Interface edits in a minibinder against a Pedobacter thiol:disulfide interchange protein

Target, a thiol:disulfide interchange protein from Pedobacter: MHAKTSGIRFIANMLPVAIKQAKASKKYIFVDAYADWCGPCKLLKSSTFADLQVSTFFNSHFVNVAIDMEKGGGIALAEDWDIQAYPTLLILDSTGKVVFRSVGFLRPKELLEFGRQGLNR

Starting minibinder: DEERRERRRRKYERMLERFKKMFEKFPPEYREIFERSLRKFERLIERGASEEEFERFLRRFKRSYESFLRHLPKEEEKYRREFKEALR

Structure prediction before any mutation:
Amino acid sequence: MHAKTSGIRFIANMLPVAIKQAKASKKYIFVDAYADWCGPCKLLKSSTFADLQVSTFFNSHFVNVAIDMEKGGGIALAEDWDIQAYPTLLILDSTGKVVFRSVGFLRPKELLEFGRQGLNR
Amino acid sequence: DEERRERRRRKYERMLERFKKMFEKFPPEYREIFERSLRKFERLIERGASEEEFERFLRRFKRSYESFLRHLPKEEEKYRREFKEALR
Repeated sequence: MHAKTSGIRFIANMLPVAIKQAKASKKYIFVDAYADWCGPCKLLKSSTFADLQVSTFFNSHFVNVAIDMEKGGGIALAEDWDIQAYPTLLILDSTGKVVFRSVGFLRPKELLEFGRQGLNR
Repeated sequence: DEERRERRRRKYERMLERFKKMFEKFPPEYREIFERSLRKFERLIERGASEEEFERFLRRFKRSYESFLRHLPKEEEKYRREFKEALR
């Protein structure tokens, strides 16, 4: 593996690609539902998602996807998932069904707990 | 119709001014956190966005930042109160 980036590795916007990969690897999906104007979302990306323990855990246990809820296909997903605040963090099963969610900024310890709880669903 | 659009524009311009004044009370390091959302609000006003678009943006803005502000240290809880007041 050639690790040239740090932090959680995200598929950009393409939920169908994430679902295909999740089915193939028998993994859950982690979703970062965000908007470009959301300051807390940017902080989450630059801080919590960059934490070594967080990124190691999420990269090994999930297919990770980041979706702009106010652009393209994200608009319909925001309605389907009833997104009312950013960031919204979701865990999906490999079929794309939402099995767990948390609304708002999370620090590294909190996000690790969220991920562990999501794997028990 | 034109009168309604002008009343809507003035309403949201006043609201934006309140947010700007409130953010001046926050420490300078918070500027980046609010800056993009303020620019988004300005663009909505500039292009004459619909009432539905404003309501959707403001609802998500309010909930997102209230959620974030709850994570601030206890001594900074006053900023959460200032933010709530600005939304009234």

All structures and binding outcomes described here are computed predictions, not measurements.

Round 1. The binder receives Ser37→Val and Ser67→Gln, and predicted binding is weaker. Like the serine, Val37 lies against target Trp37 and shares a backbone hydrogen bond with it. Gln67 donates a hydrogen bond to the backbone of target Val103, which Ser67 only grazes. The contacts do not explain the loss, although branched valine is a mediocre helix former. The starting sequence remains the working design.

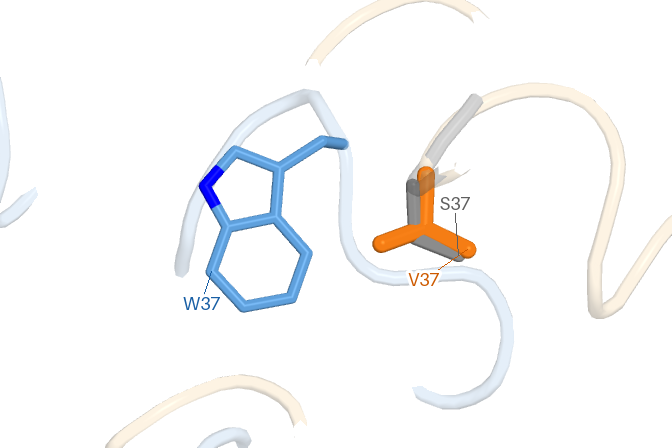
Ser37→Val beside target Trp37, with the old side chain gray, the new one orange and the target blue, as in all close-ups. In every panel, a dashed line is a polar contact in that particular model; the description keeps to bonds found in a majority of the models.

Round 2. With Arg36→Gln and Ser64→Lys, predicted affinity falls sharply. The variant cannot be placed reliably on the target. In the working design, Arg36 on helix 2 rests against target Trp37 and Lys42, while Ser64 on helix 3 hydrogen-bonds to the backbone of target Tyr86. Such a short side chain reaching the backbone suggests a close fit, with little room for lysine. Neither edit is kept.

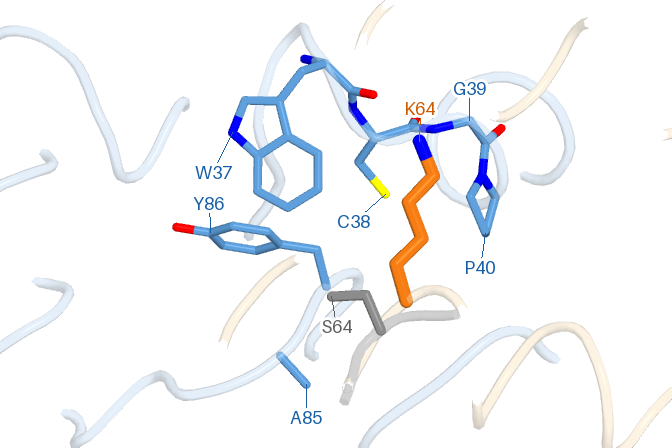
Ser64→Lys overlaid on the working design's pose, near target Trp37, Pro40, Ala85 and Tyr86.

Round 3. Ser37→Gly together with Phe57→Gly is expected to hurt badly. Both original residues lie against target Trp37. Gly37 retains only the backbone hydrogen bond, and Gly57 has no lasting contact with the target. New polar contacts, including a salt bridge from binder Lys40 to target Glu70, do not compensate. The glycines probably uncover the tryptophan's ring and loosen their own helices, and both are discarded.

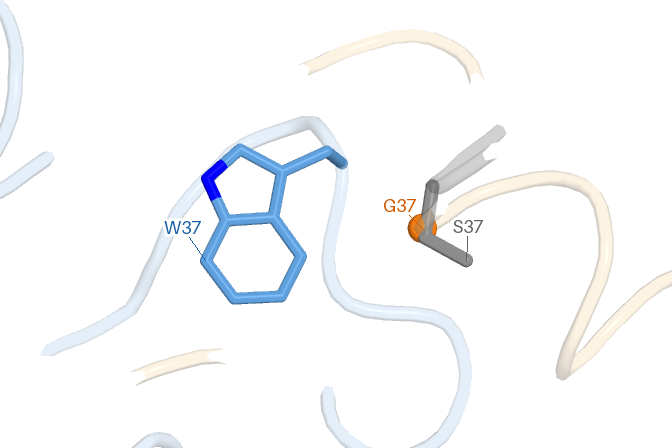
Ser37→Gly next to target Trp37.

Round 4. The same positions take Ser37→Met and Phe57→Leu, and the variant is expected to be a much weaker binder. Its position on the target is uncertain, so its contacts are unknown. Methionine may crowd the spot where the binder's backbone meets target Trp37, while leucine lacks the flat aromatic face that Phe57 offers that residue. The working design stands.

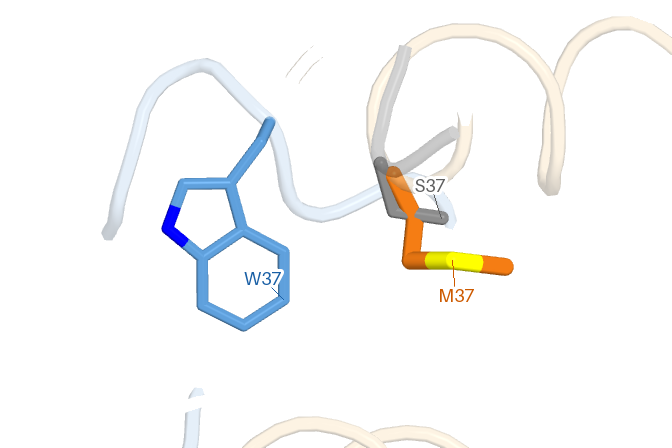
Ser37→Met shown with target Trp37.

Round 5. After Ile33→Ser and Phe61→Met, predicted affinity is lower. Ile33 on helix 2 covers target Gly39 and Pro40, whereas serine leaves the proline and touches Gly39, Lys42 and Leu43. Met61 on helix 3 still meets target Trp37, as the phenylalanine does. Less nonpolar cover for the proline, or a poorer fit to the tryptophan, could account for the result. The pair is dropped.

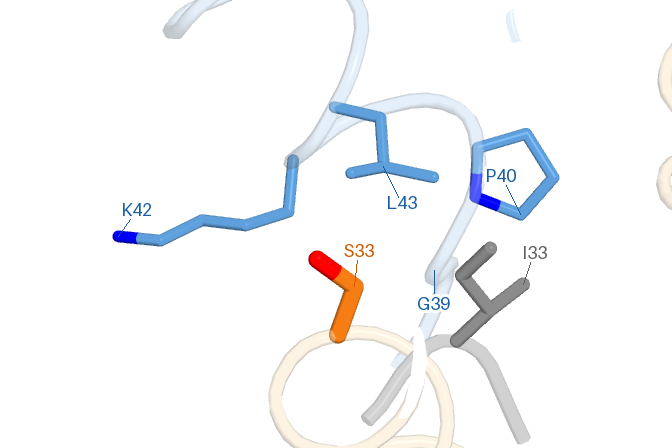
Ile33→Ser among target Gly39, Pro40, Lys42 and Leu43.

Round 6. Helix 3 takes Phe57→Trp, Arg63→Ser, Tyr65→Phe and Phe68→Tyr. Predicted binding is far weaker, and no dependable bound arrangement emerges. Phe65 lacks the hydroxyl with which tyrosine bonds to the backbone of target Gly39, while Tyr68 brings a hydroxyl to the nonpolar patch of target Pro40, Leu43 and Phe105. Trp57 adds bulk beside target Trp37, and Ser63 is probably too short to replace arginine at target Gln84. Any of these could contribute, and none is retained.

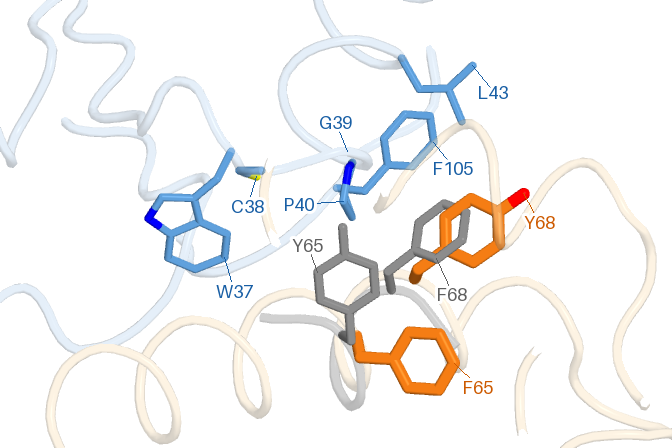
Phe68→Tyr and Tyr65→Phe superimposed on the working design's pose, near target Gly39, Pro40, Leu43 and Phe105.

Round 7. The combination of Arg36→Gln, Arg59→Ala, Phe61→Val and Arg63→Gln is expected to hurt. Gln36 stays against target Trp37 and Lys42 without placing a second positive charge near the lysine, and the smaller Val61 still reaches Trp37. Ala59 gives up a faint contact with target Gln84, and Gln63 loses the hydrogen bond to it. These losses seem to outweigh any relief of repulsion, and the edits are set aside. Because Gln36 is compatible with a bound pose here, Lys64 is the likelier problem in round 2.

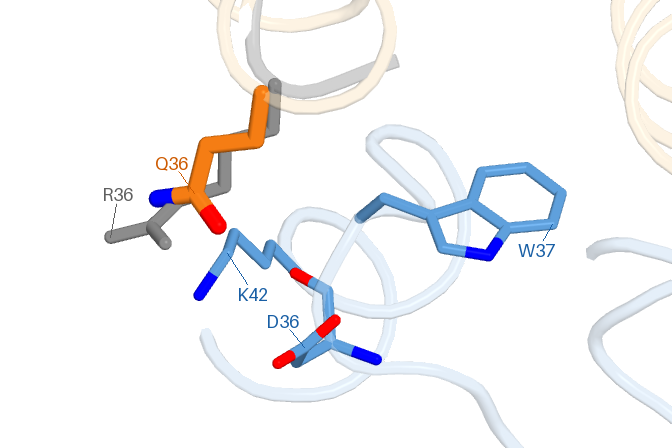
Arg36→Gln beside target Asp36, Trp37 and Lys42.

Round 8. With Ile33→Arg, Ser37→Leu, Phe61→Tyr and Ser64→His, predicted affinity drops steeply. No trustworthy model of the complex results. Every replacement is larger than the original, at positions that touch target Trp37, Gly39, Pro40 or Tyr86. Crowding is a reasonable inference, and Arg33 also brings charge to a nonpolar contact. The working design is unchanged.

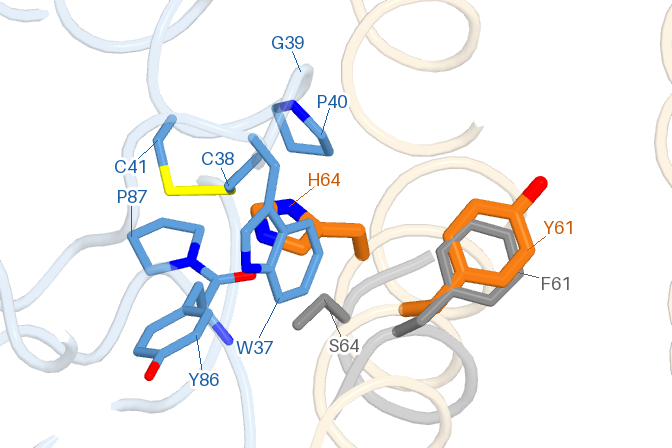
Ser64→His and Phe61→Tyr laid over the working design's pose, near target Trp37, Cys38, Pro40 and Tyr86.

Round 9. Ile33→Ser paired with His71→Lys gives what is expected to be a weaker binder. Lys71, on helix 3, keeps a hydrogen bond to the backbone of target Phe105, loses the one to Arg107 and gains a salt bridge with Glu110. Ser33 again fails to cover target Pro40. That shared feature with round 5 suggests the proline contact matters, though neither round tests it alone. The variant is not adopted.

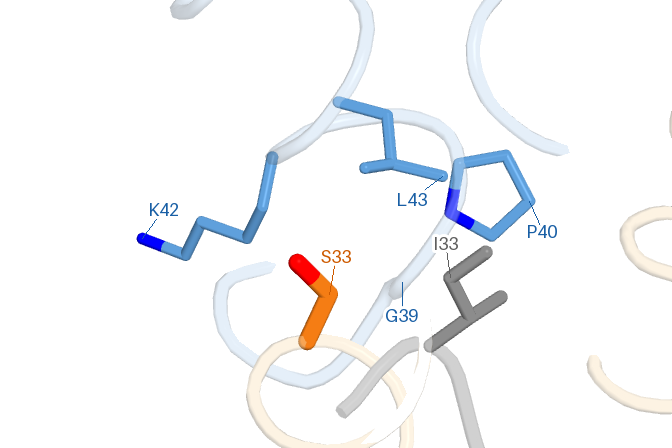
Ile33→Ser with target Gly39, Pro40, Lys42 and Leu43.

Round 10. The edits are Ser37→Ala, Lys40→Tyr, Arg60→Phe and His71→Lys, and predicted affinity rises. Ala37 preserves the backbone hydrogen bond and close fit to target Trp37, and Tyr40 replaces lysine's flexible chain with a ring against the same residue. Phe60 gives up arginine's salt bridge to target Glu70 and hydrogen bond to Tyr86, but spreads across Trp37, Ile83, Gln84, Ala85 and Tyr86. Binder Arg56 now pairs with Glu70, and Lys71 keeps the bond to the backbone of target Phe105. Broader nonpolar burial with the charge still satisfied plausibly explains the gain, though no single edit can be credited. All four enter the working design.

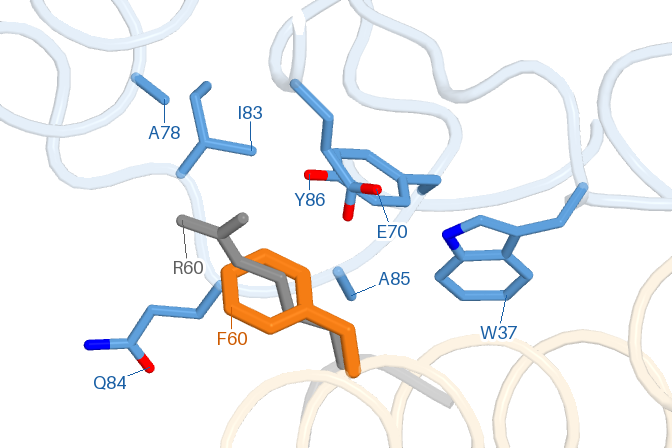
Arg60→Phe amid target Trp37, Glu70, Ile83, Gln84, Ala85 and Tyr86.

Round 11. Following Ser64→Trp and Lys71→Phe, predicted binding is much weaker. The variant finds no convincing position on the target. Neither new side chain is likely to reproduce its predecessor's hydrogen bond, from position 64 to the backbone of target Tyr86 or from 71 to that of Phe105. As with lysine and histidine at 64, a larger residue accompanies loss of the pose, which points to limited space. Both edits are rejected.

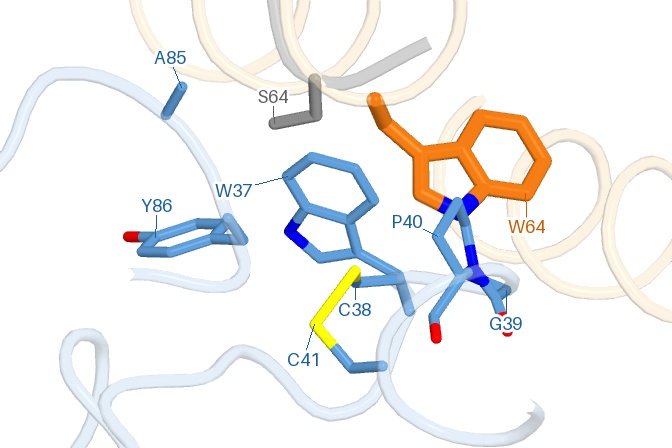
Ser64→Trp overlaid on the working design's pose, near target Trp37, Cys38, Pro40, Ala85 and Tyr86.

Round 12. Together, Ile33→Val, Phe57→His, Phe60→His and Phe68→Val are expected to hurt severely. The binder's placement becomes unreliable. The histidines put smaller, more polar rings where phenylalanines flank target Trp37, and the valines shorten the side chains that cover target Pro40. Weakening both nonpolar contacts at once is the probable cause, and the working design stays as it is.

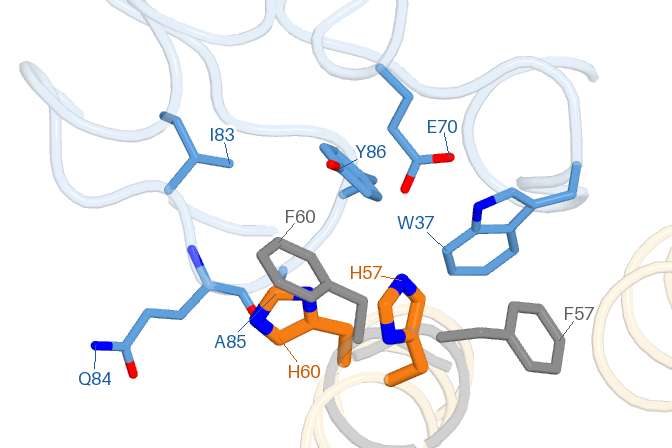
Phe60→His and Phe57→His near target Trp37, Glu70 and the stretch from Ile83 to Tyr86.

Round 13. With Phe23→Val on helix 1 and Phe54→Val on helix 3, predicted binding is stronger. Neither position makes sustained contact with the target before or after, so the interface contacts offer no explanation. Smaller side chains might let the binder's helices settle differently, but that is conjecture. Both valines are carried into the working design.

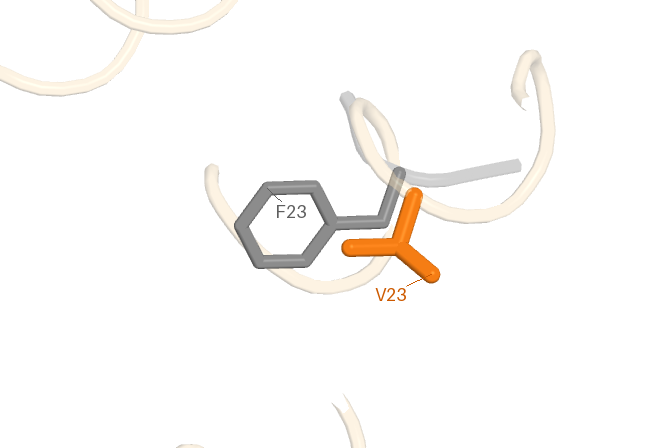
Phe23→Val, with no target residue close enough to be drawn.

Round 14. The variant carrying Arg36→Lys, Phe57→Pro, Phe61→Leu and Lys71→His is expected to be a far weaker binder. Lys36 keeps the salt bridge that Arg36 makes with target Asp36 in the working design, Leu61 still touches target Trp37, and His71 regains contact with target Arg107. Pro57, however, no longer meets Trp37. Binder Ala37 also stops packing on that tryptophan, and Arg56 loses its salt bridge to target Glu70. A proline distorting helix 3 could explain these wider losses. Nothing is kept.

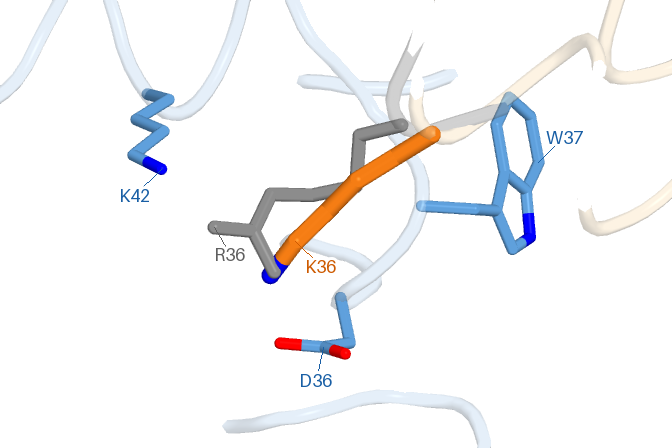
Arg36→Lys next to target Asp36, Trp37 and Lys42.

Round 15. On introducing Ala37→Leu, Phe61→Met, Arg63→Lys and Tyr65→His, predicted affinity is much lower. The bound arrangement is too uncertain to assign contacts. Leu37 may again be too bulky beside target Trp37, and His65 may fall short of the backbone of target Gly39. Lys63 retains the charge but not the flat guanidinium group of the arginine, which lies along target Gln84 and Ala85. Met61 allowed a pose in round 5, so it is less suspect. The working design is retained.

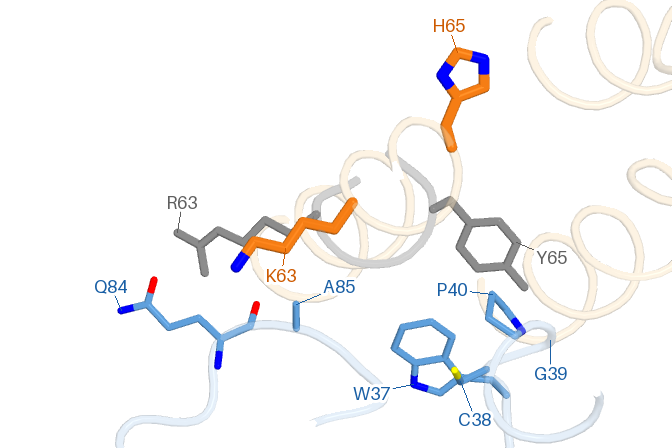
Arg63→Lys and Tyr65→His placed on the working design's pose, near target Gly39, Pro40, Gln84 and Ala85.

Round 16. Arg56→Ile, Phe60→Met, Tyr65→Met and Phe68→Val are made together, and predicted affinity falls a long way. Met60 touches the same target residues as the phenylalanine. Ile56 forfeits the salt bridge to target Glu70, Met65 loses the hydrogen bond to target Gly39, and Val68 no longer reaches target Leu43. Binder Ile33 also slips off target Pro40. Nonpolar character alone appears insufficient without the original reach and polar groups, and the edits are discarded.

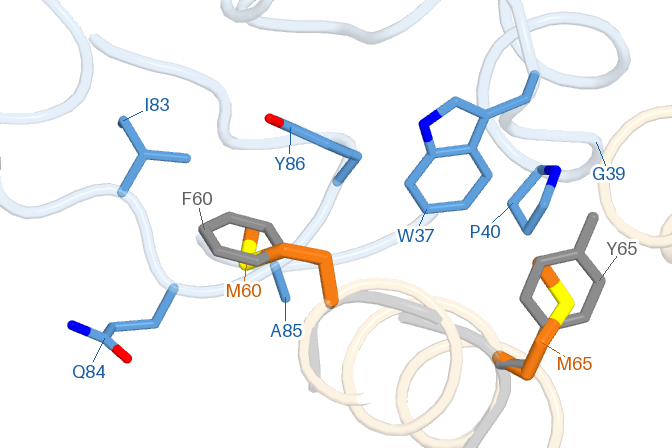
Phe60→Met and Tyr65→Met with target Trp37, Gly39, Pro40 and Ile83 through Tyr86.

Round 17. The set Ile33→Arg, Arg56→Phe, Tyr65→Asn and Ser67→Glu is expected to hurt greatly. No credible pose is obtained. Phe56 cannot form a salt bridge with target Glu70, while Arg33 and Asn65 put polar groups where nonpolar surfaces cover target Pro40. Glu67 adds charge at a position that only brushes target Val103 and Gly104. The individual effects cannot be separated, and none of the edits is adopted.

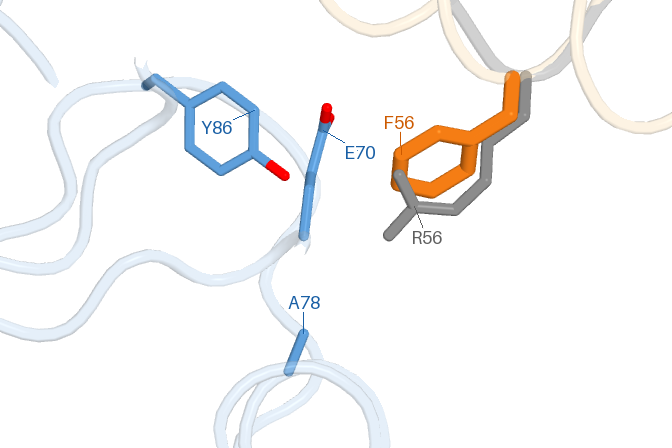
Arg56→Phe superimposed on the working design's pose, near target Glu70, Ala78 and Tyr86.

The best design overall is that of round 13, which combines Ser37→Ala, Lys40→Tyr, Arg60→Phe and His71→Lys with Phe23→Val and Phe54→Val. Its interface is modelled with confidence, and its predicted affinity is higher than that of the starting design.

Final minibinder: DEERRERRRRKYERMLERFKKMVEKFPPEYREIFERALRYFERLIERGASEEEVERFLRFFKRSYESFLRKLPKEEEKYRREFKEALR

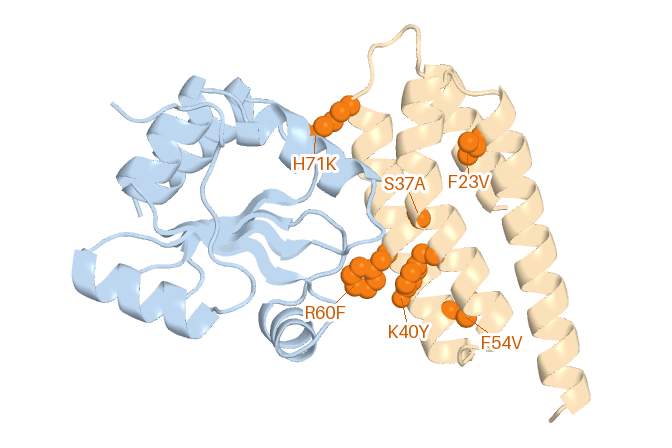
The whole final complex, with the target pale blue, the binder pale orange and side chains that differ from the start as orange spheres.

The predictions favor a binder that surrounds target Trp37 with aromatic rings at binder positions 40, 57, 60 and 61, with Phe60 extending over target Ile83 through Tyr86. They also favor nonpolar cover for target Pro40 from binder Ile33, Tyr65 and Phe68, the last also reaching target Leu43 and Phe105. Small residues suit the closest approaches: alanine at 37, whose backbone bonds to target Trp37, and serine at 64, which bonds to the backbone of target Tyr86.

The favored polar contacts pair binder Arg36 with target Asp36 and binder Arg56 with target Glu70. Binder Arg63, Tyr65 and Lys71 bond to the backbones of target Gln84, Gly39 and Phe105, respectively. Away from the interface, the valines at 23 and 54 are favored as a pair.

The predictions argue against bulk at binder positions 37 and 64, polar residues at 33, glycine or proline in the contacting helices, and replacement of the aromatic residues at 57, 61, 65 or 68. Because every round combines edits, these preferences are inferred from recurring patterns rather than from single substitutions.